Target, the HTH lysR-type domain-containing protein from Klebsiella pneumoniae: MSPFSRFAHYFIAVARCGSLRRAAEQLHISASAINRQILQAEEAFGTPLFERLPEGLRMTTAGELLYDNLLRWQRSFARRGRNSMSCRG

Starting nanobody, numbered sequentially along the chain: QVQLQESGGGLVQSGGSLRLSCAASRNNVRINIMGWYRQAPGNQRELVASIIGDRLTGYVDSVKGRFTISRDIAENTVYLQMNSLNPEDTAVYYCKGLVIRSSSAYDYWGKGTQVTVSS

Predicted structure:
């Protein structure tokens, strides 16, 4: 999995789960690995992509715009049968 | 408001290499995602490679290991190093830039550069 695809996978999971912990559980990886990727992207973007709230993480407006674009990118790479996981039940 | 200009295309023999460049008209506009697309005659434009910042790179399977995307943030320029070229790589190559603002996103496309790989 390329760094871009890995980032997209991680970002989408966090966005859908609203939590680093739940995204980490869904992806079967450490929360610190996901957090590192998110922080690296926020640095590259020059703006936060998530807000930290008492109930968890919520995308900023920039985060939502990135999310929509990552979904389009994911469709461009996917051939068949790869569904994103869902935390929103 | 941002114009993208590709260069470096041309005719090359199979097995050869080319390096494409795409420069933005304004160095002071942050482009959040840059990418390369290509379109062969009679086909739809397809993604080739993408980059976030200067390190988060991605490639379609058909070019992995042969193509490398890179970026110079200071020069606001993205590159595509294409090695081990074959005739199936023949296409017009387009640069794309995505600019994300607080409440909007803008796609910018270059005019394209022809790459022709002879057998």
């Amino acid at each position: 999995m390329s760094p871009f695809s890995r980032f997209a996978h991680y970002f989408i999971a966090v966005a859908r789960c609203g939590s680093l912990r739940r995204a980490a559980e869904q992806l079967h990886i450490s929360a610190s690995a996901i957090n590192r990727q998110i922080l690296q992207a926020e640095e590259a973007f020059g703006t936060p992509l998530f807000e930290r709230l008492p109930e968890g993480l919520r995308m900023t407006t920039a985060g939502e715009l990135l999310y929509d674009n990552l979904l389009r990118w994911q469709r461009s790479f996917a051939r068949r049968g790869r569904n994103s996981m869902s935390c929103r039940g | 408001q941002v114009q993208l200009q590709e260069s470096g295309g041309g005719l090359v023999q199979s097995g050869g290499s080319l390096r494409l460049s795409c420069a933005a008209s304004r160095n002071n506009v942050r482009i959040n995602i840059m990418g390369w697309y290509r379109q062969a005659p009679g086909n739809q434009r397809e993604l080739v490679a993408s980059i976030i910042g200067d390190r988060l790179t991605g490639y379609v399977d058909s070019v992995k290991g042969r193509f490398t995307i890179s970026r110079d943030i200071a020069e606001n320029t993205v590159y595509l190093q294409m090695n081990s070229l074959n005739p199936e790589d023949t296409a017009v190559y387009y640069c794309k830039g995505l600019v994300i603002r607080s409440s909007s996103a803008y796609d910018y496309w270059g005019k394209g550069t022809q790459v022709t790989v002879s057998s």

All structures and binding outcomes here were predicted from modeled target–binder complexes, and none was measured.

## Design 1: L56A

The binder's L56, in CDR2, rested against the target's P3 and F7. Model output for L56A indicated impaired binding, so the starting sequence remained the baseline. The variant could not be placed reliably on the target. Alanine was probably too short to cover those two nonpolar rings.

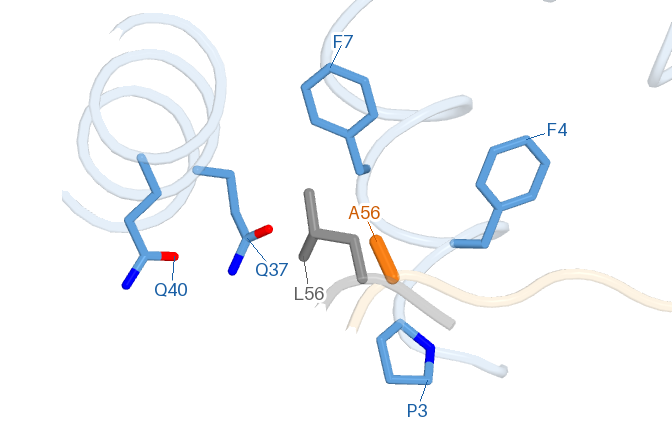
L56A near target P3, F4, F7, Q37 and Q40, with the old side chain in gray, the new one in orange and target residues in blue. The close-ups each come from a single predicted structure, whose polar contacts are dashed; only those that persist from model to model count as bonds in the text.

## Design 2: S103W

S103 in CDR3 only grazed the target's T61 and L65. After S103W, the binder showed a predicted loss in affinity relative to the baseline, and the change was dropped. No dependable complex emerged to explain why, though tryptophan may have been too bulky for this edge of the interface.

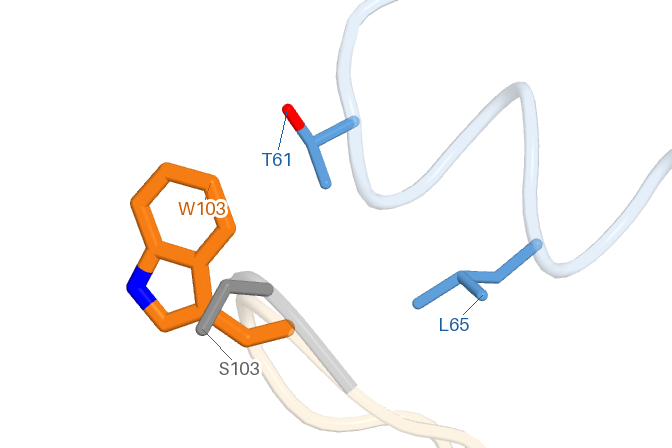
S103W beside target T61 and L65.

## Design 3: I33D

I33 in CDR1 sat against the target's aromatic F45 and W73. With I33D, predicted binding went down sharply, and isoleucine was kept. The variant's position on the target was uncertain. Burying a carboxylate among aromatic rings costs it its hydration and offers no countercharge, which likely accounted for the drop.

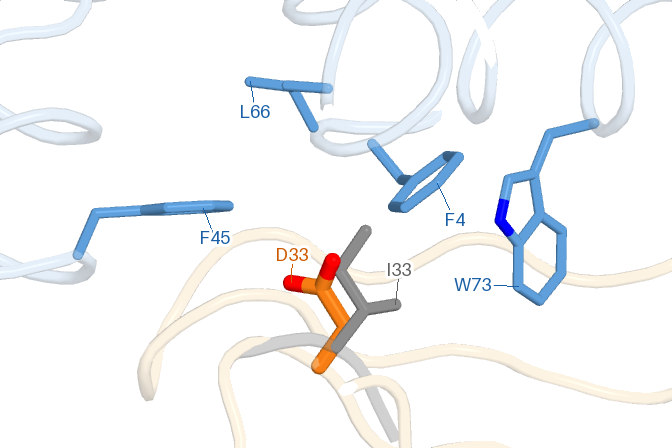
I33D laid onto the earlier design's pose, with target F4, F45, L66 and W73.

## Design 4: S104G

S104 in CDR3 made only glancing contact with the target's L65. With S104G in place, the binder roughly matched the baseline in predicted affinity, and the change was not adopted. Glycine brushed L65 just as lightly, suggesting that the serine side chain had contributed little.

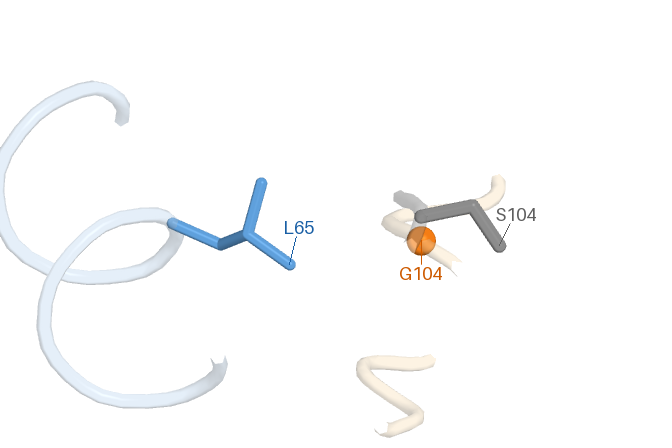
S104G next to target L65.

## Design 5: R101D

R101, also in CDR3, lay at the fringe of the target's L65. Model output for R101D showed essentially unaltered binding, so arginine stayed. Aspartate kept the same faint contact. Tolerance of a full charge reversal suggested that this side chain mostly faced solvent.

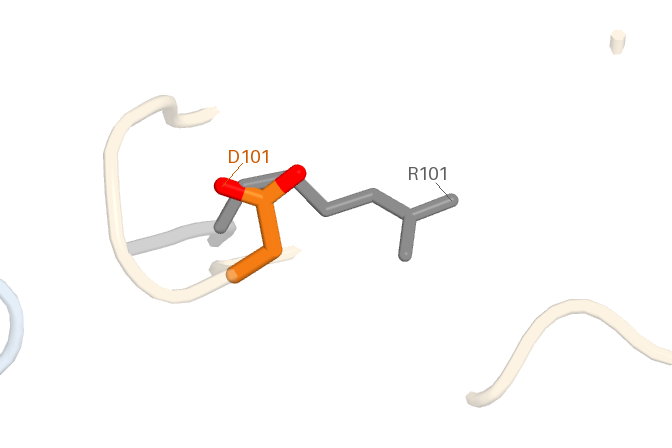
R101D, with no target residue close enough to be drawn.

## Design 6: A105W

The methyl group of A105 in CDR3 lay against the target's L65. After A105W, the binder was predicted to lose affinity relative to the baseline, and alanine was retained. The modeling did not settle on a trustworthy arrangement. A space that suited a methyl group may have had no room for an indole ring.

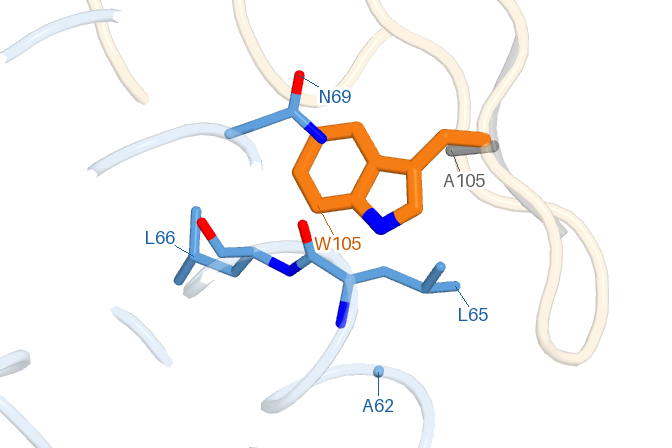
A105W laid onto the earlier design's pose, with target A62, L65, L66 and N69.

## Design 7: S50G

S50 in CDR2 touched the target's F4 and W73. With S50G, predicted binding stayed about where it was, as did the baseline. Glycine lost F4 and only skimmed W73, so serine's contacts with these rings were apparently worth little.

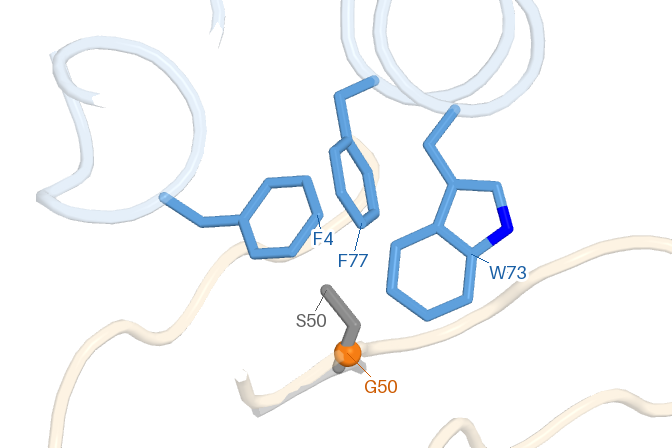
S50G near target F4, W73 and F77.

## Design 8: L56M

This design returned to the binder's L56, which contacted the target's P3 and F7. With L56M in place, the binder outperformed the baseline in predicted affinity and replaced it. Methionine kept F7, gave up P3 and reached the target's Q40 and A41. Its longer, flexible side chain probably covered more of this helical surface, consistent with the poorer result for alanine.

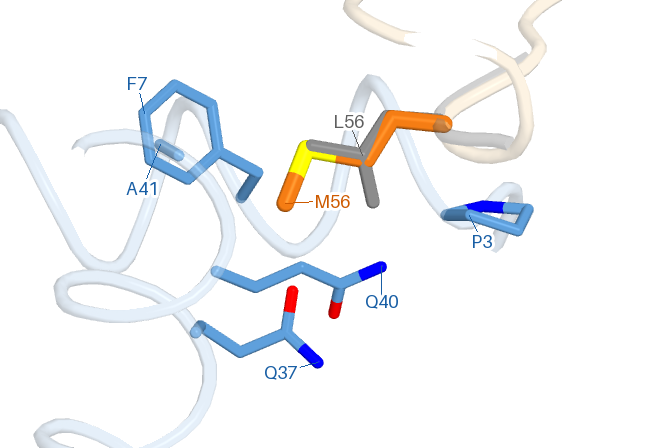
L56M among target P3, F7, Q37, Q40 and A41.

## Design 9: N32G

N32 in CDR1 leaned on the target's F45. Model output for N32G indicated greatly improved binding, and N32G/L56M became the baseline.

Glycine itself hardly contacted the target's A44 and F45, but the binder shifted its pose. Its R30 moved a hydrogen bond from the backbone of target A44 to that of E43. Binder L47 traded target F77 for F4, and binder I52 traded F45 for A41. Removing the side chain may have relieved crowding, or glycine's backbone freedom may have let the loop settle better.

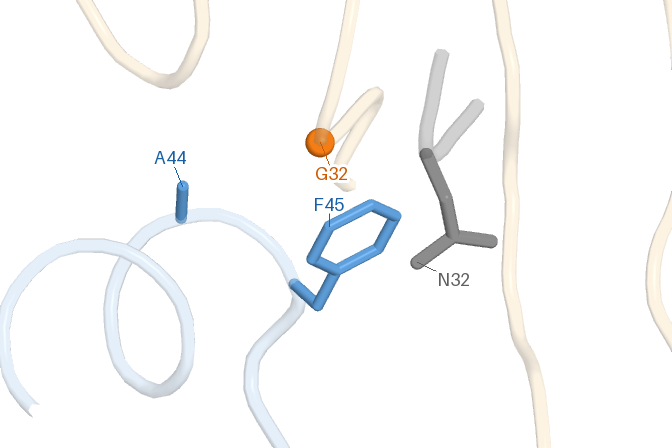
N32G beside target A44 and F45.

## Design 10: R30S

R30 in CDR1 hydrogen-bonded to the backbone of the target's E43 and lay against F45 and G46. After R30S, predicted affinity was about on par with the baseline, so arginine stayed.

Serine kept only F45. Elsewhere, binder L47 moved from target F4 to F77, M56 exchanged Q37 for P3, I52 lost A41, and T57 gained a backbone hydrogen bond with F4. Either these adjustments compensated, or arginine's hydrogen bond had been worth little.

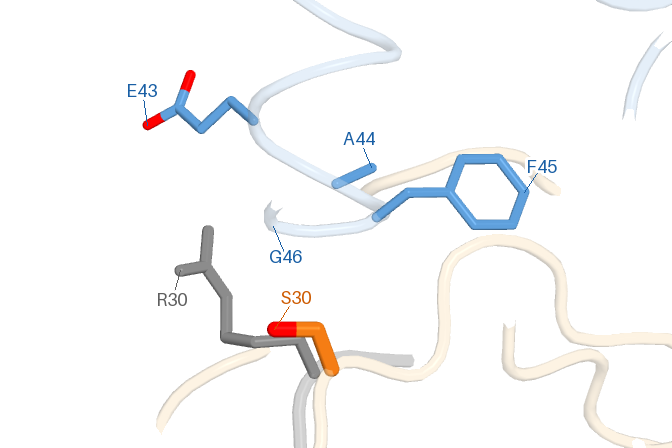
R30S with target E43, A44, F45 and G46.

## Design 11: S50N

In the current baseline, the binder's S50 contacted the target's F4. With S50N, predicted binding went up, and the change was carried forward.

Asparagine also lay against F4. Binder M56 picked up target P3, and T57 formed a backbone-to-backbone hydrogen bond with F4, while binder L47 lost its contact with that residue. The larger side chain may have seated CDR2 better. However, similar shifts had accompanied R30S without a benefit, so the contacts did not fully explain the gain.

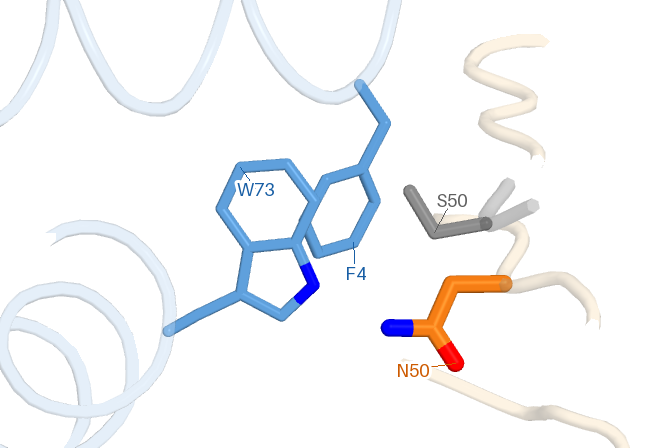
S50N near target F4 and W73.

## Design 12: I52L

I52 in CDR2 was now nestled against the target's F4 and F7. With I52L in place, the binder was predicted to outperform the baseline, and it became the new one.

Leucine held both rings and added the target's A41, while binder R30 gained a salt bridge with E43. Leucine is as large and hydrophobic as isoleucine but branches farther from the backbone, which probably fitted this nonpolar patch better.

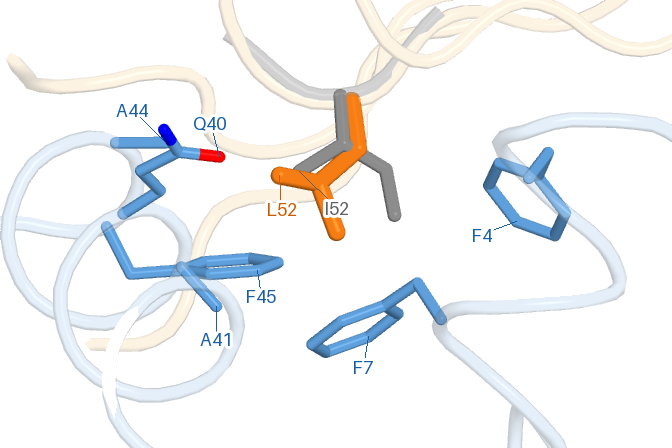
I52L among target F4, F7, Q40, A41, A44 and F45.

## Design 13: G32L

The binder's G32 made only slight contact with the target's A44 and F45. Model output for G32L indicated severely impaired binding, so glycine was kept.

Leucine did reach the target's F45 and L66. However, binder R30 lost both its hydrogen bond and its salt bridge to E43, and I33 came away from F45. The added bulk seemingly displaced the rest of CDR1, costing more than the new contacts were worth.

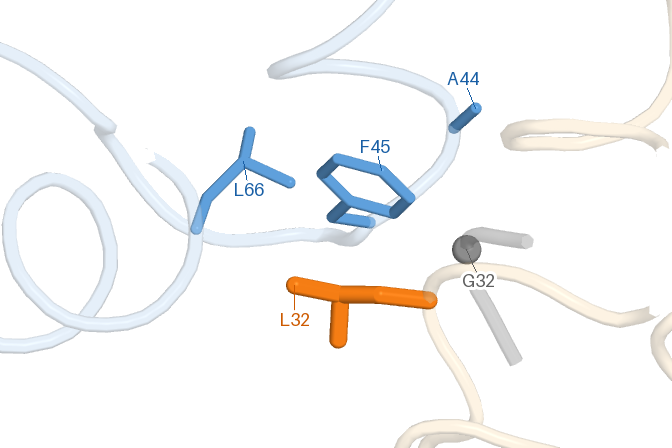
G32L with target A44, F45 and L66.

## Design 14: T57E

T57 in CDR2 formed a backbone-to-backbone hydrogen bond with the target's F4. After T57E, the binder showed near parity with the baseline in predicted affinity, and threonine stayed. Glutamate kept the bond, which did not involve the side chain. The salt bridge between binder R30 and target E43 disappeared at no evident cost, suggesting that it mattered little.

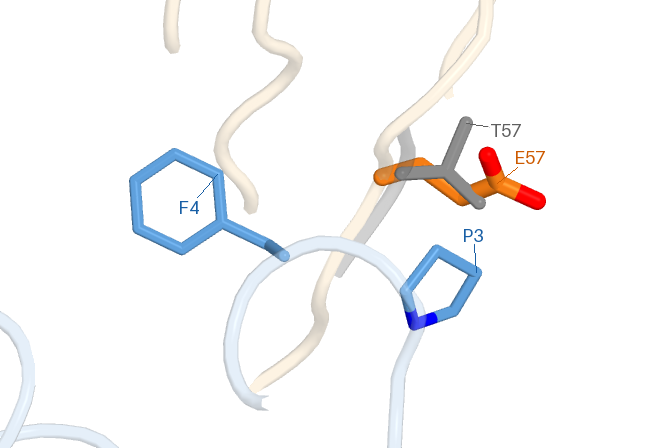
T57E next to target P3 and F4.

## Design 15: L52S

The binder's L52 sat against the target's F4, F7 and A41. With L52S, predicted binding fell steeply, and the change was discarded. No reliable binding geometry was found. A small, polar serine would likely have left the two phenylalanines poorly covered.

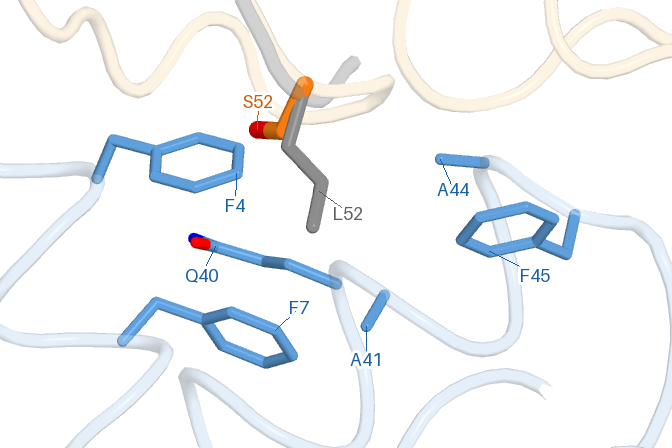
L52S laid onto the earlier design's pose, with target F4, F7, A41 and neighboring residues.

## Design 16: L52T

This design put threonine in place of the same leucine, which contacted the target's F4, F7 and A41. With L52T in place, the binder was predicted to underperform the baseline by a wide margin, so leucine remained. The placement was again uncertain. Threonine branches like isoleucine but is shorter and carries a hydroxyl, so the site appeared to need nonpolar volume.

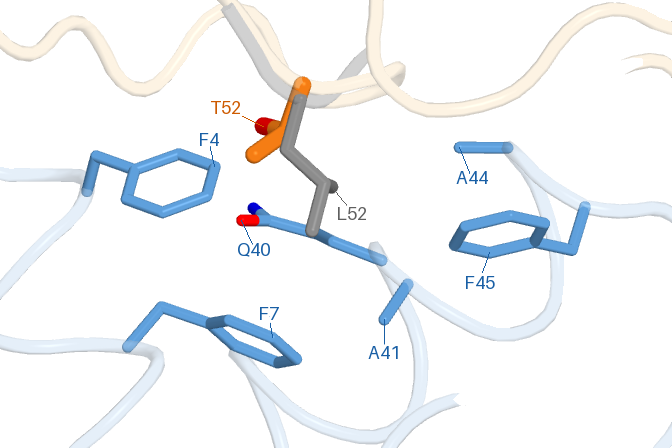
L52T laid onto the earlier design's pose, with target F4, F7, A41 and neighboring residues.

## Design 17: M56F

The binder's M56 now spanned the target's P3, F7, Q37 and Q40. Model output for M56F showed binding about unaltered, and methionine was retained. Phenylalanine touched the same four residues. The position seemed to reward a large hydrophobic side chain with enough reach, aromatic or not.

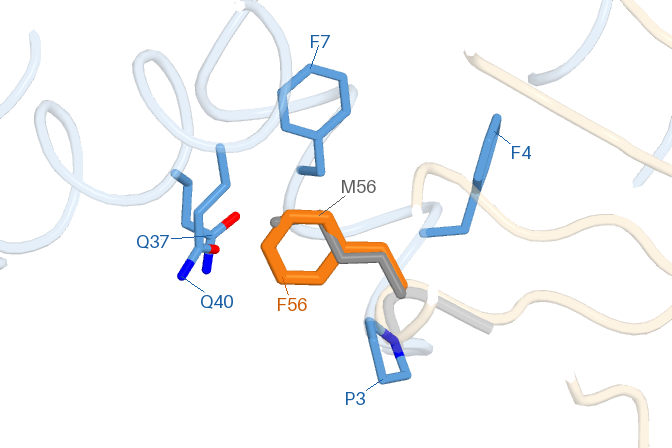
M56F among target P3, F4, F7, Q37 and Q40.

## Design 18: G32N

This change restored the original asparagine at binder position 32, where glycine just brushed the target's A44 and F45. After G32N, the binder showed a large predicted loss in affinity relative to the baseline, and glycine stayed.

Asparagine lay against F45 again. Binder R30 regained its hydrogen bond to the backbone of target A44 and lost the E43 salt bridge, while M56 lost P3 and Q37. Both polar asparagine and nonpolar leucine had fared far worse than glycine, pointing to limited space or backbone shape as the likely constraint.

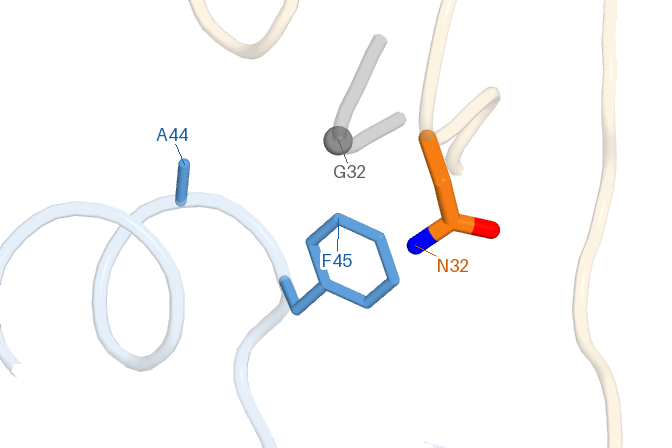
G32N beside target A44 and F45.

## The best design and what the target favored

The best design overall was design 12, carrying N32G/S50N/I52L/L56M. It was predicted to bind far better than the starting nanobody, and its interface was modeled with confidence.

Its sequence: QVQLQESGGGLVQSGGSLRLSCAASRNNVRIGIMGWYRQAPGNQRELVANILGDRMTGYVDSVKGRFTISRDIAENTVYLQMNSLNPEDTAVYYCKGLVIRSSSAYDYWGKGTQVTVSS

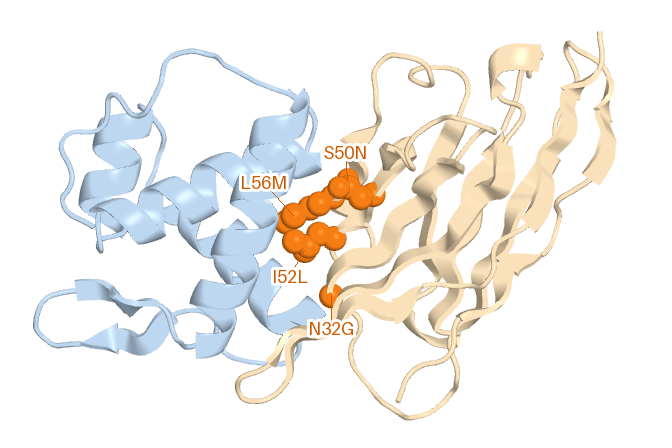
The whole final complex, with the target in pale blue, the binder in pale orange and side chains that differ from the start as orange spheres.

The predictions favored hydrophobic coverage of the target's helical face, especially F4, F7 and F45. On the binder, that meant leucine at 52 against F4, F7 and A41, methionine or phenylalanine at 56 reaching from P3 and F7 to Q37 and Q40, and a nonpolar residue such as isoleucine at 33 against F4 and F45. Glycine was strongly preferred at 32, and asparagine was the best residue tried at 50.

Binder L98 and I100 covered the target's F45, A62, L65, L66 and N69 between them, while framework residues L47 and V60 covered W73 and F77. These four were never varied, so their importance was inferred from contacts alone. Binder positions 30, 57, 101 and 104 each tolerated the one change tried, with 57 bonding through its backbone.

The predictions argued against small polar residues at 52, alanine at 56, aspartate at 33, leucine or asparagine at 32, and tryptophan at 103 or 105. Overall, they favored filling the nonpolar patch under CDR2 while leaving CDR1 room to settle against F45.